Editing a nanobody against a phosphodiester glycosidase domain protein

A tryptophan lies on a strand of the target, offering its broad ring to a binder, in a site that also holds aliphatic side chains and a scattering of acids. The target is a phosphodiester glycosidase domain-containing protein from Catenulisporales, and the binder is a nanobody. All the structures and effects on binding described here come from computer prediction, not from experiments.

Target sequence: MTNTGTGWRLSDADDAGVGYDGEQARRLIGSRFAWATAETWFAADDGRRLGVVTNGARAMVILVNGDDDPGEHLAAFGAEGESCGYILANGQSDTYADRDTVPLDTAGRAVAHLIDHGTWPDDVGVIADRGDPT

Starting nanobody: QVQLVESGGGLVQPGGSLRLSCAASRSLNAFYISGWYRQAPGKERESVASHSRFGRPNYADSVKGRFTISRDNAKNTVYLQMNSLKPEDTAVYYCTTFDLFTGEYSWGQGTQVTVSS

Predicted complex (target, then binder):
Amino acid sequence: MTNTGTGWRLSDADDAGVGYDGEQARRLIGSRFAWATAETWFAADDGRRLGVVTNGARAMVILVNGDDDPGEHLAAFGAEGESCGYILANGQSDTYADRDTVPLDTAGRAVAHLIDHGTWPDDVGVIADRGDPT
Amino acid sequence: QVQLVESGGGLVQPGGSLRLSCAASRSLNAFYISGWYRQAPGKERESVASHSRFGRPNYADSVKGRFTISRDNAKNTVYLQMNSLKPEDTAVYYCTTFDLFTGEYSWGQGTQVTVSS
Repeated sequence: MTNTGTGWRLSDADDAGVGYDGEQARRLIGSRFAWATAETWFAADDGRRLGVVTNGARAMVILVNGDDDPGEHLAAFGAEGESCGYILANGQSDTYADRDTVPLDTAGRAVAHLIDHGTWPDDVGVIADRGDPT
Repeated sequence: QVQLVESGGGLVQPGGSLRLSCAASRSLNAFYISGWYRQAPGKERESVASHSRFGRPNYADSVKGRFTISRDNAKNTVYLQMNSLKPEDTAVYYCTTFDLFTGEYSWGQGTQVTVSS
């Protein structure tokens, strides 16, 4: 069986070393709505990084496995179209295809599951990003 | 510590073209986002172009249609193709990246672009 999650900490310099369990991470992600939408990054003891960029309704959720391995991201297979308003920490505004993102509530649940159990929930789509041409 | 080195700046006449390069000291696969900012004398630094791994390139309105950001993973280099240059494009141009391993944005030293008759 999969182990419970590796120790995960927020990567923000102000909160460096603050540990998060799944429920704490879900609450943080859900509360980062509003005009100050920000990307949120967690770092695991084993070197993985978990990132969430939200526009208030949807989220890009990325799991990075290590140096030169960009890992994977969550997907809503079958979703068509795109959404904007994803504001990154450097001020860039991104537009992502909806198939490459998930609803915000789904992102929170999936992140909590990953942190607590070490795996994604069975009911979310995942796209491997290894060898990404762009 | 990611090192970014910009090059390709110079003096060019209005309507001309330049291609800026940003050579990175590690694989571009480690970067979630790469971007170009510029700063003219006496002005605040502003975003010009950026490209995240999963998004479409984003451009400032003032350069849209004239500038194109791109990457060459084999050379660990990010490019900014600048066409139809105008005097108001005169600035120091800076490359920036977000390093997935350090969780930090890194900046280059800058390259001067001067557009004048």

At the start, the binder's CDR3 loop covers that tryptophan, target W41, while CDR2 lies along target Q92 to Y96. Each trial edits the parent sequence, meaning the best design so far, and only improvements are carried forward. Residues are numbered sequentially along each chain, not by an antibody scheme.

Trial 1 makes S50D in CDR2, and predicted binding is weakened relative to the parent sequence. The serine rests against target Q92 and hydrogen bonds to it, whereas the aspartate variant cannot be placed reliably. A negative charge may be unwelcome here, near target D94.

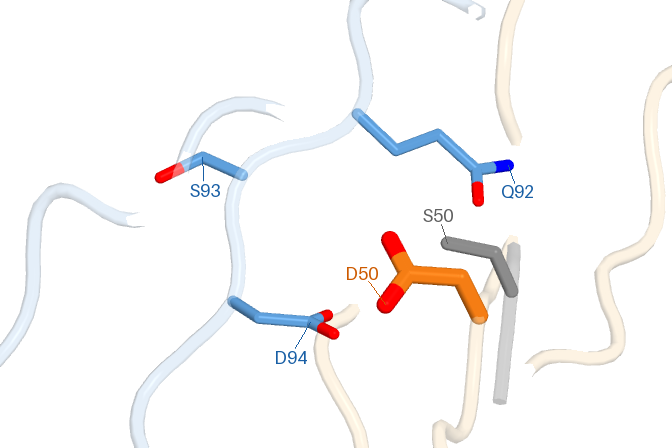
Binder edit S50D, with the old side chain in gray, the new one in orange and target Q92, S93 and D94 in blue. Here and below, any dashes link polar atoms that lie close in one sampled model; the text follows the consensus of the predictions, so the two can differ.

Trial 2 puts L100S in CDR3, and predicted binding goes up. The leucine touches target W41 and V64, with a backbone hydrogen bond to R49. The serine stays against W41 and hydrogen bonds to target E39. The binder also resettles, bringing its F31 onto target R49 and V64 and its N29 to the backbone of target D67. These gains apparently outweigh contacts lost by binder F98 and Y105, and L100S joins the parent sequence.

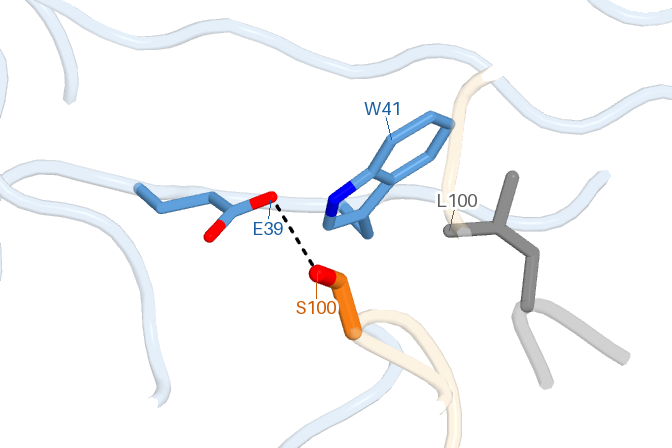
L100S beside target E39 and W41, with the old binder laid onto the new pose.

Given G55A in CDR2, trial 3 is expected to leave binding unaltered. The added methyl group turns a glancing approach into contact with target D94 and Y96, but this seems to add little, so the glycine stays.

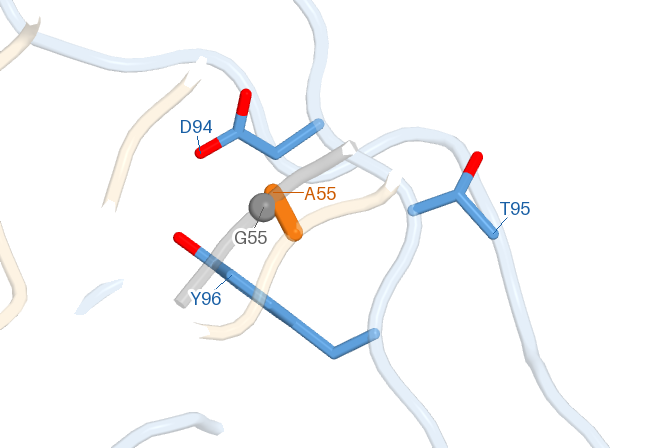
G55A with target D94, T95 and Y96.

Trial 4 pairs S52N with R53P in CDR2, and the predicted effect is a large reduction in binding. In the parent sequence, S52 hydrogen bonds to target D94 and R53 grazes target P70 and D129. The variant has no dependable docking position. Proline could distort the loop, or asparagine could crowd the target strand, but the trial cannot separate the two.

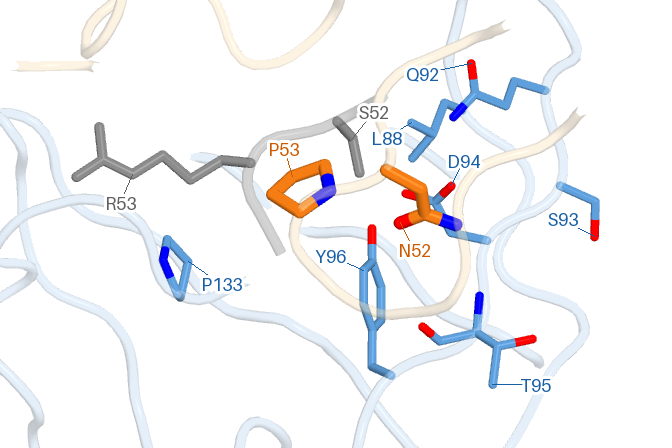
S52N and R53P laid onto the earlier design's pose, near target L88, Q92 to Y96 and P133.

For modelled binding, the CDR2 edit N58S in trial 5 is inconsequential. By now the asparagine only skims target Q92, S93 and D94, so there is probably little to lose when serine makes no lasting contact.

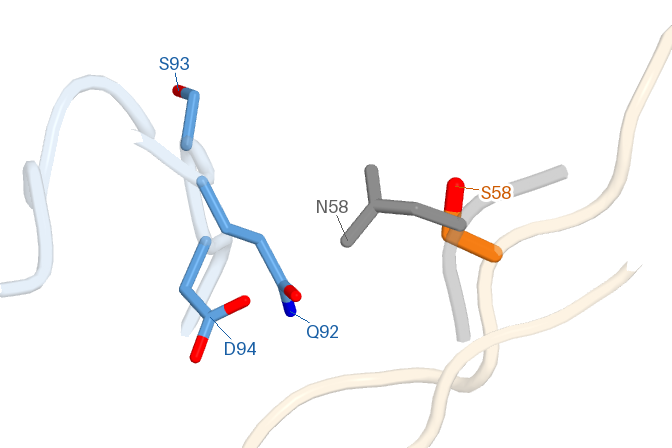
N58S with target Q92, S93 and D94.

After Y105L in CDR3, the binder of trial 6 is predicted to hold on more loosely than the parent sequence. Leucine actually sits more firmly against target N90 than tyrosine does, so the local contacts do not explain the result. Elsewhere, binder N29 loses its hydrogen bond to the backbone of target D67, which may contribute.

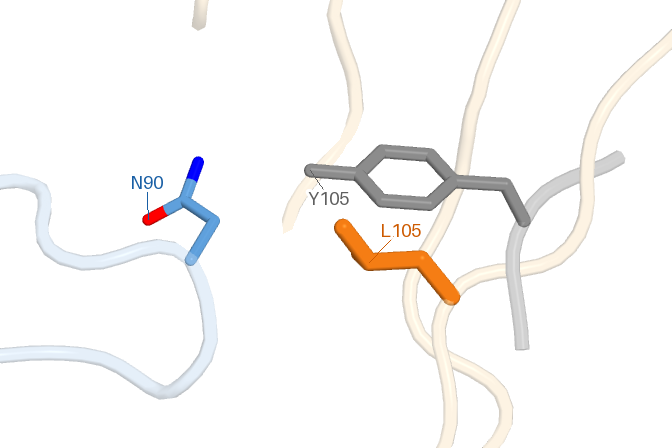
Y105L next to target N90.

Trial 7 makes S52D in CDR2, and computed binding is essentially unchanged. The hydrogen bond to target D94 disappears and the binder moves. Its S27 and Y37 gain hydrogen bonds to target D68 and the Q92 backbone, while its N29 and S50 lose theirs. The exchange seems to come out even, and S52 is retained.

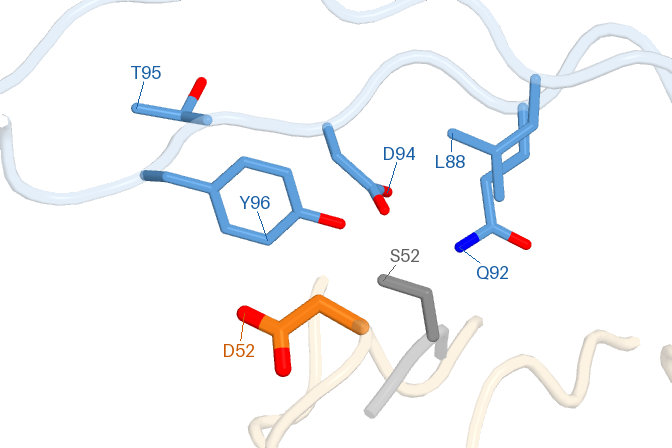
S52D among target L88, Q92, D94, T95 and Y96.

Trial 8 puts F101T in CDR3, and predicted binding stays flat. The phenylalanine spans target S11, W41, A43 and R49, while threonine keeps only W41. In this background the wider coverage appears dispensable, but with no gain the parent sequence keeps F101.

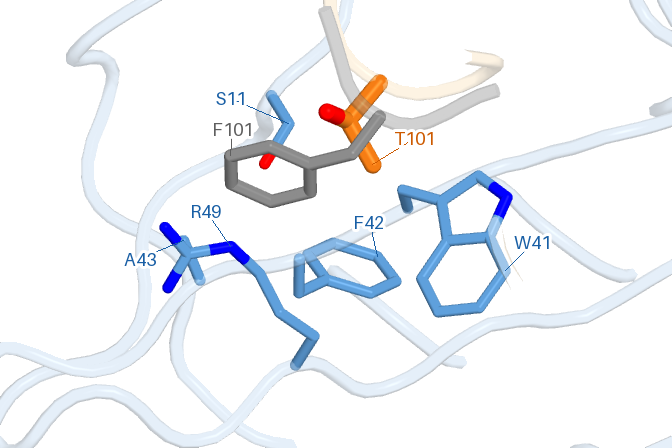
F101T with target S11, W41, F42, A43 and R49.

Given F31I in CDR1, trial 9 is expected to improve binding. Isoleucine keeps the contacts with target W41 and R49 but gives up V64, and binder N29 settles against target V64 and P70. The smaller hydrophobic side chain may let the loop fit more closely. F31I is carried forward.

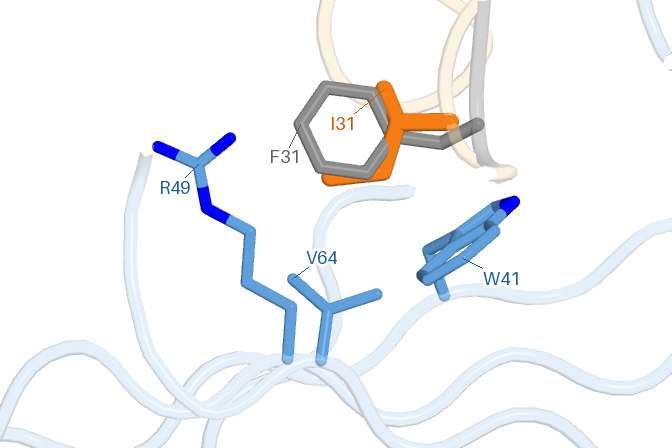
F31I with target W41, R49 and V64.

Trial 10 repeats F101T on the new parent sequence, and the predicted effect is a large reduction in binding. The phenylalanine covers the same patch as before, but threonine now loses even target W41 and merely brushes S11 and R49. The only sequence difference from trial 8 is F31I. Binder positions 31 and 101 both reach target W41 and R49, so this surface plausibly needs a large ring from at least one of them.

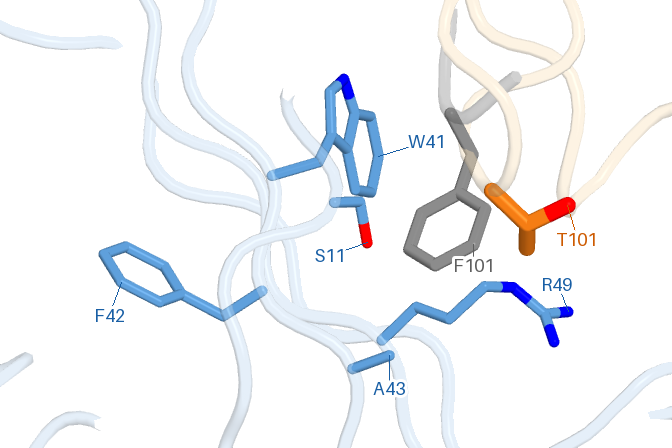
F101T near target S11, W41, F42, A43 and R49.

For predicted binding, the CDR1 edit I33Q in trial 11 is harmful. Isoleucine lies against target L88 and N90; glutamine keeps L88 and hydrogen bonds to N90. The binder shifts, however, and although its Y32 gains contacts, its I31 leaves target W41 and its A30 leaves target I62. The new hydrogen bonds seem a poor trade for that nonpolar fit.

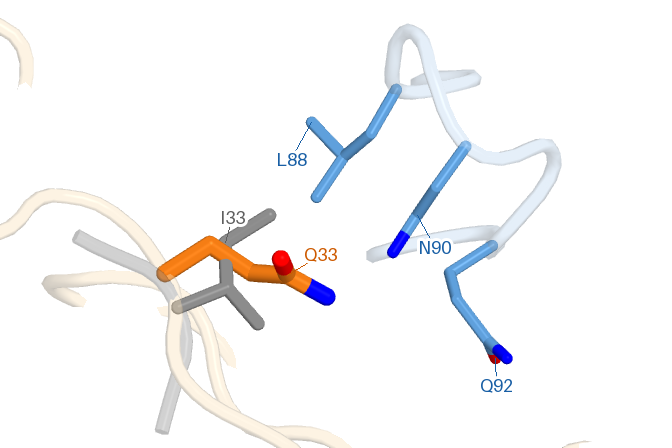
I33Q with target L88, N90 and Q92.

After F54P in CDR2, the binder of trial 12 is modelled as holding on far more loosely. The phenylalanine nestles among target M60, I62, H73, Y96 and D129. Proline keeps M60 and H73 and reaches target D100, but loses the rest as the binder repositions. It probably cannot fill the space the aromatic ring occupies, and it also constrains the backbone.

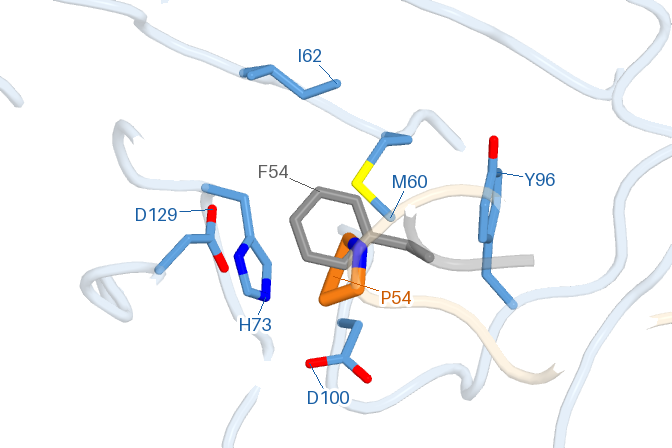
F54P among target M60, I62, H73, Y96, D100 and D129.

Trial 13 makes I33Y in CDR1, and predicted binding is greatly weakened. Tyrosine leaves target L88 and N90 for Q92, and binder N29, A30 and I31 each lose a contact in the altered arrangement. Together with I33Q, this suggests that the spot suits a compact nonpolar side chain better than a longer one with a polar tip.

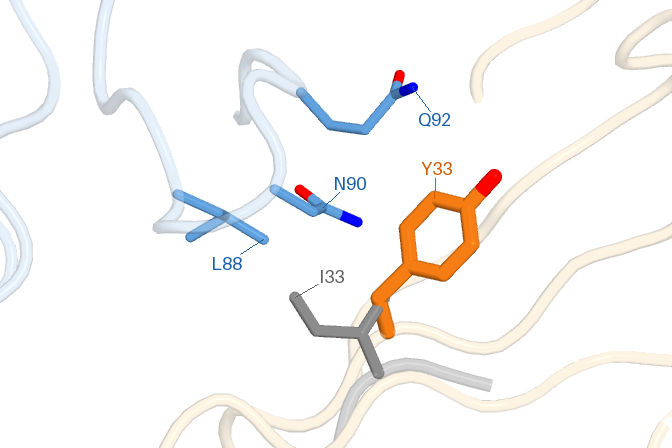
I33Y with target L88, N90 and Q92.

Trial 14 combines I31D in CDR1 with F54L in CDR2, and predicted binding falls sharply. Aspartate gives up the isoleucine's hold on target W41 and R49. Leucine keeps target M60, H73 and Y96 and adds D100, but loses I62 and D129 as the binder moves. Both edits plausibly erode hydrophobic contact, and neither can be blamed alone.

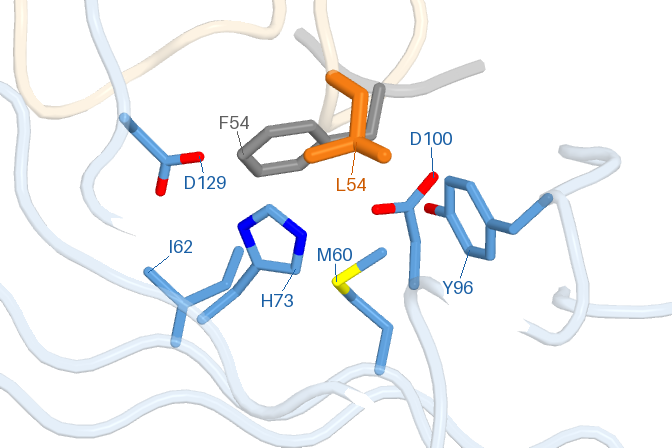
F54L among target M60, I62, H73, Y96, D100 and D129.

Given S34T in CDR1 and G103R in CDR3, trial 15 is expected to improve binding. Position 34 has no consistent contact before or after, and neither does the glycine. Arginine reaches across target A13 and A89 and forms a salt bridge with D14, although binder S100 loses its hydrogen bond to target E39 and binder F54 slips off target I62. The arginine is the more visible explanation, but neither edit is tested alone. Both are carried forward.

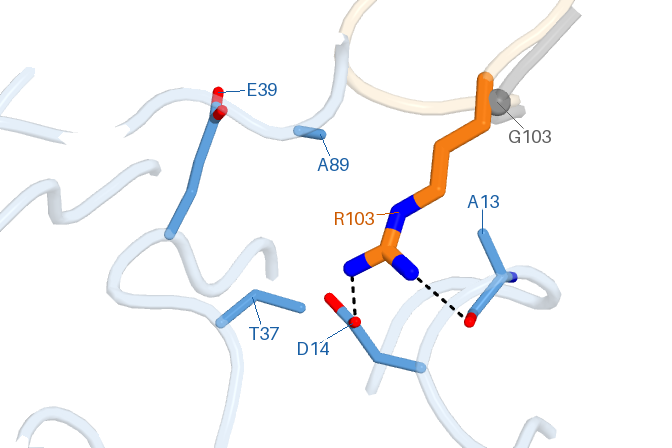
G103R with target A13, D14, T37, E39 and A89.

In trial 16, the computed effect of R56T in CDR2 is neutral. The arginine forms a salt bridge with target E82 and leans on T95, while threonine only grazes target D94 and T95. That bridge may be worth little, as is common for charge pairs exposed to water. R56 stays.

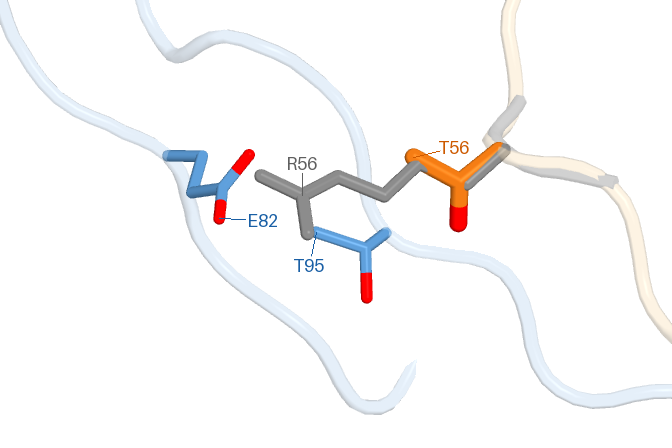
R56T with target E82 and T95.

The best design overall carries F31I, S34T, L100S and G103R. It is predicted to bind far better than the starting nanobody, and its interface is modelled with confidence.

Final nanobody: QVQLVESGGGLVQPGGSLRLSCAASRSLNAIYITGWYRQAPGKERESVASHSRFGRPNYADSVKGRFTISRDNAKNTVYLQMNSLKPEDTAVYYCTTFDSFTREYSWGQGTQVTVSS

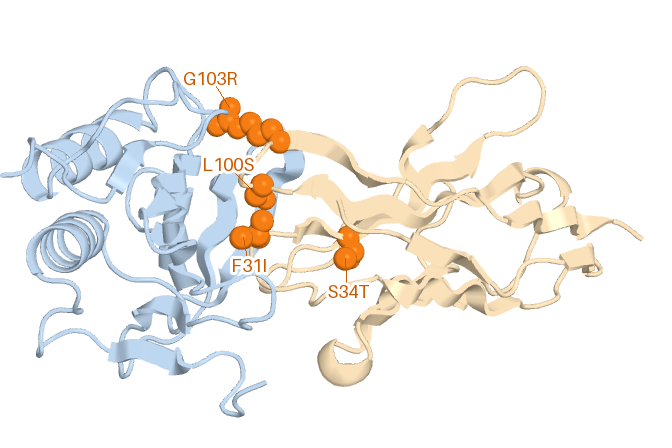
The whole final complex, with the target in pale blue, the binder in pale orange and the side chains that differ from the start as orange spheres.

The predictions favor a binder that surrounds target W41 with a branched hydrophobic residue at 31, a small polar one at 100 and, once 31 is isoleucine, an aromatic ring at 101. They also favor phenylalanine at 54 against target M60, H73 and Y96, isoleucine at 33 against target L88 and N90, and serine at 50 beside target Q92. Arginine at 103, reaching target D14, is favored in company with threonine at 34.

Binder positions 52, 55, 56 and 58 each tolerate the single edit tried there. The predictions argue against aspartate at 50, glutamine or tyrosine at 33, proline at 54, leucine at 105, and the pairs S52N with R53P and I31D with F54L. They also warn against combining F31I with F101T, even though each is acceptable without the other.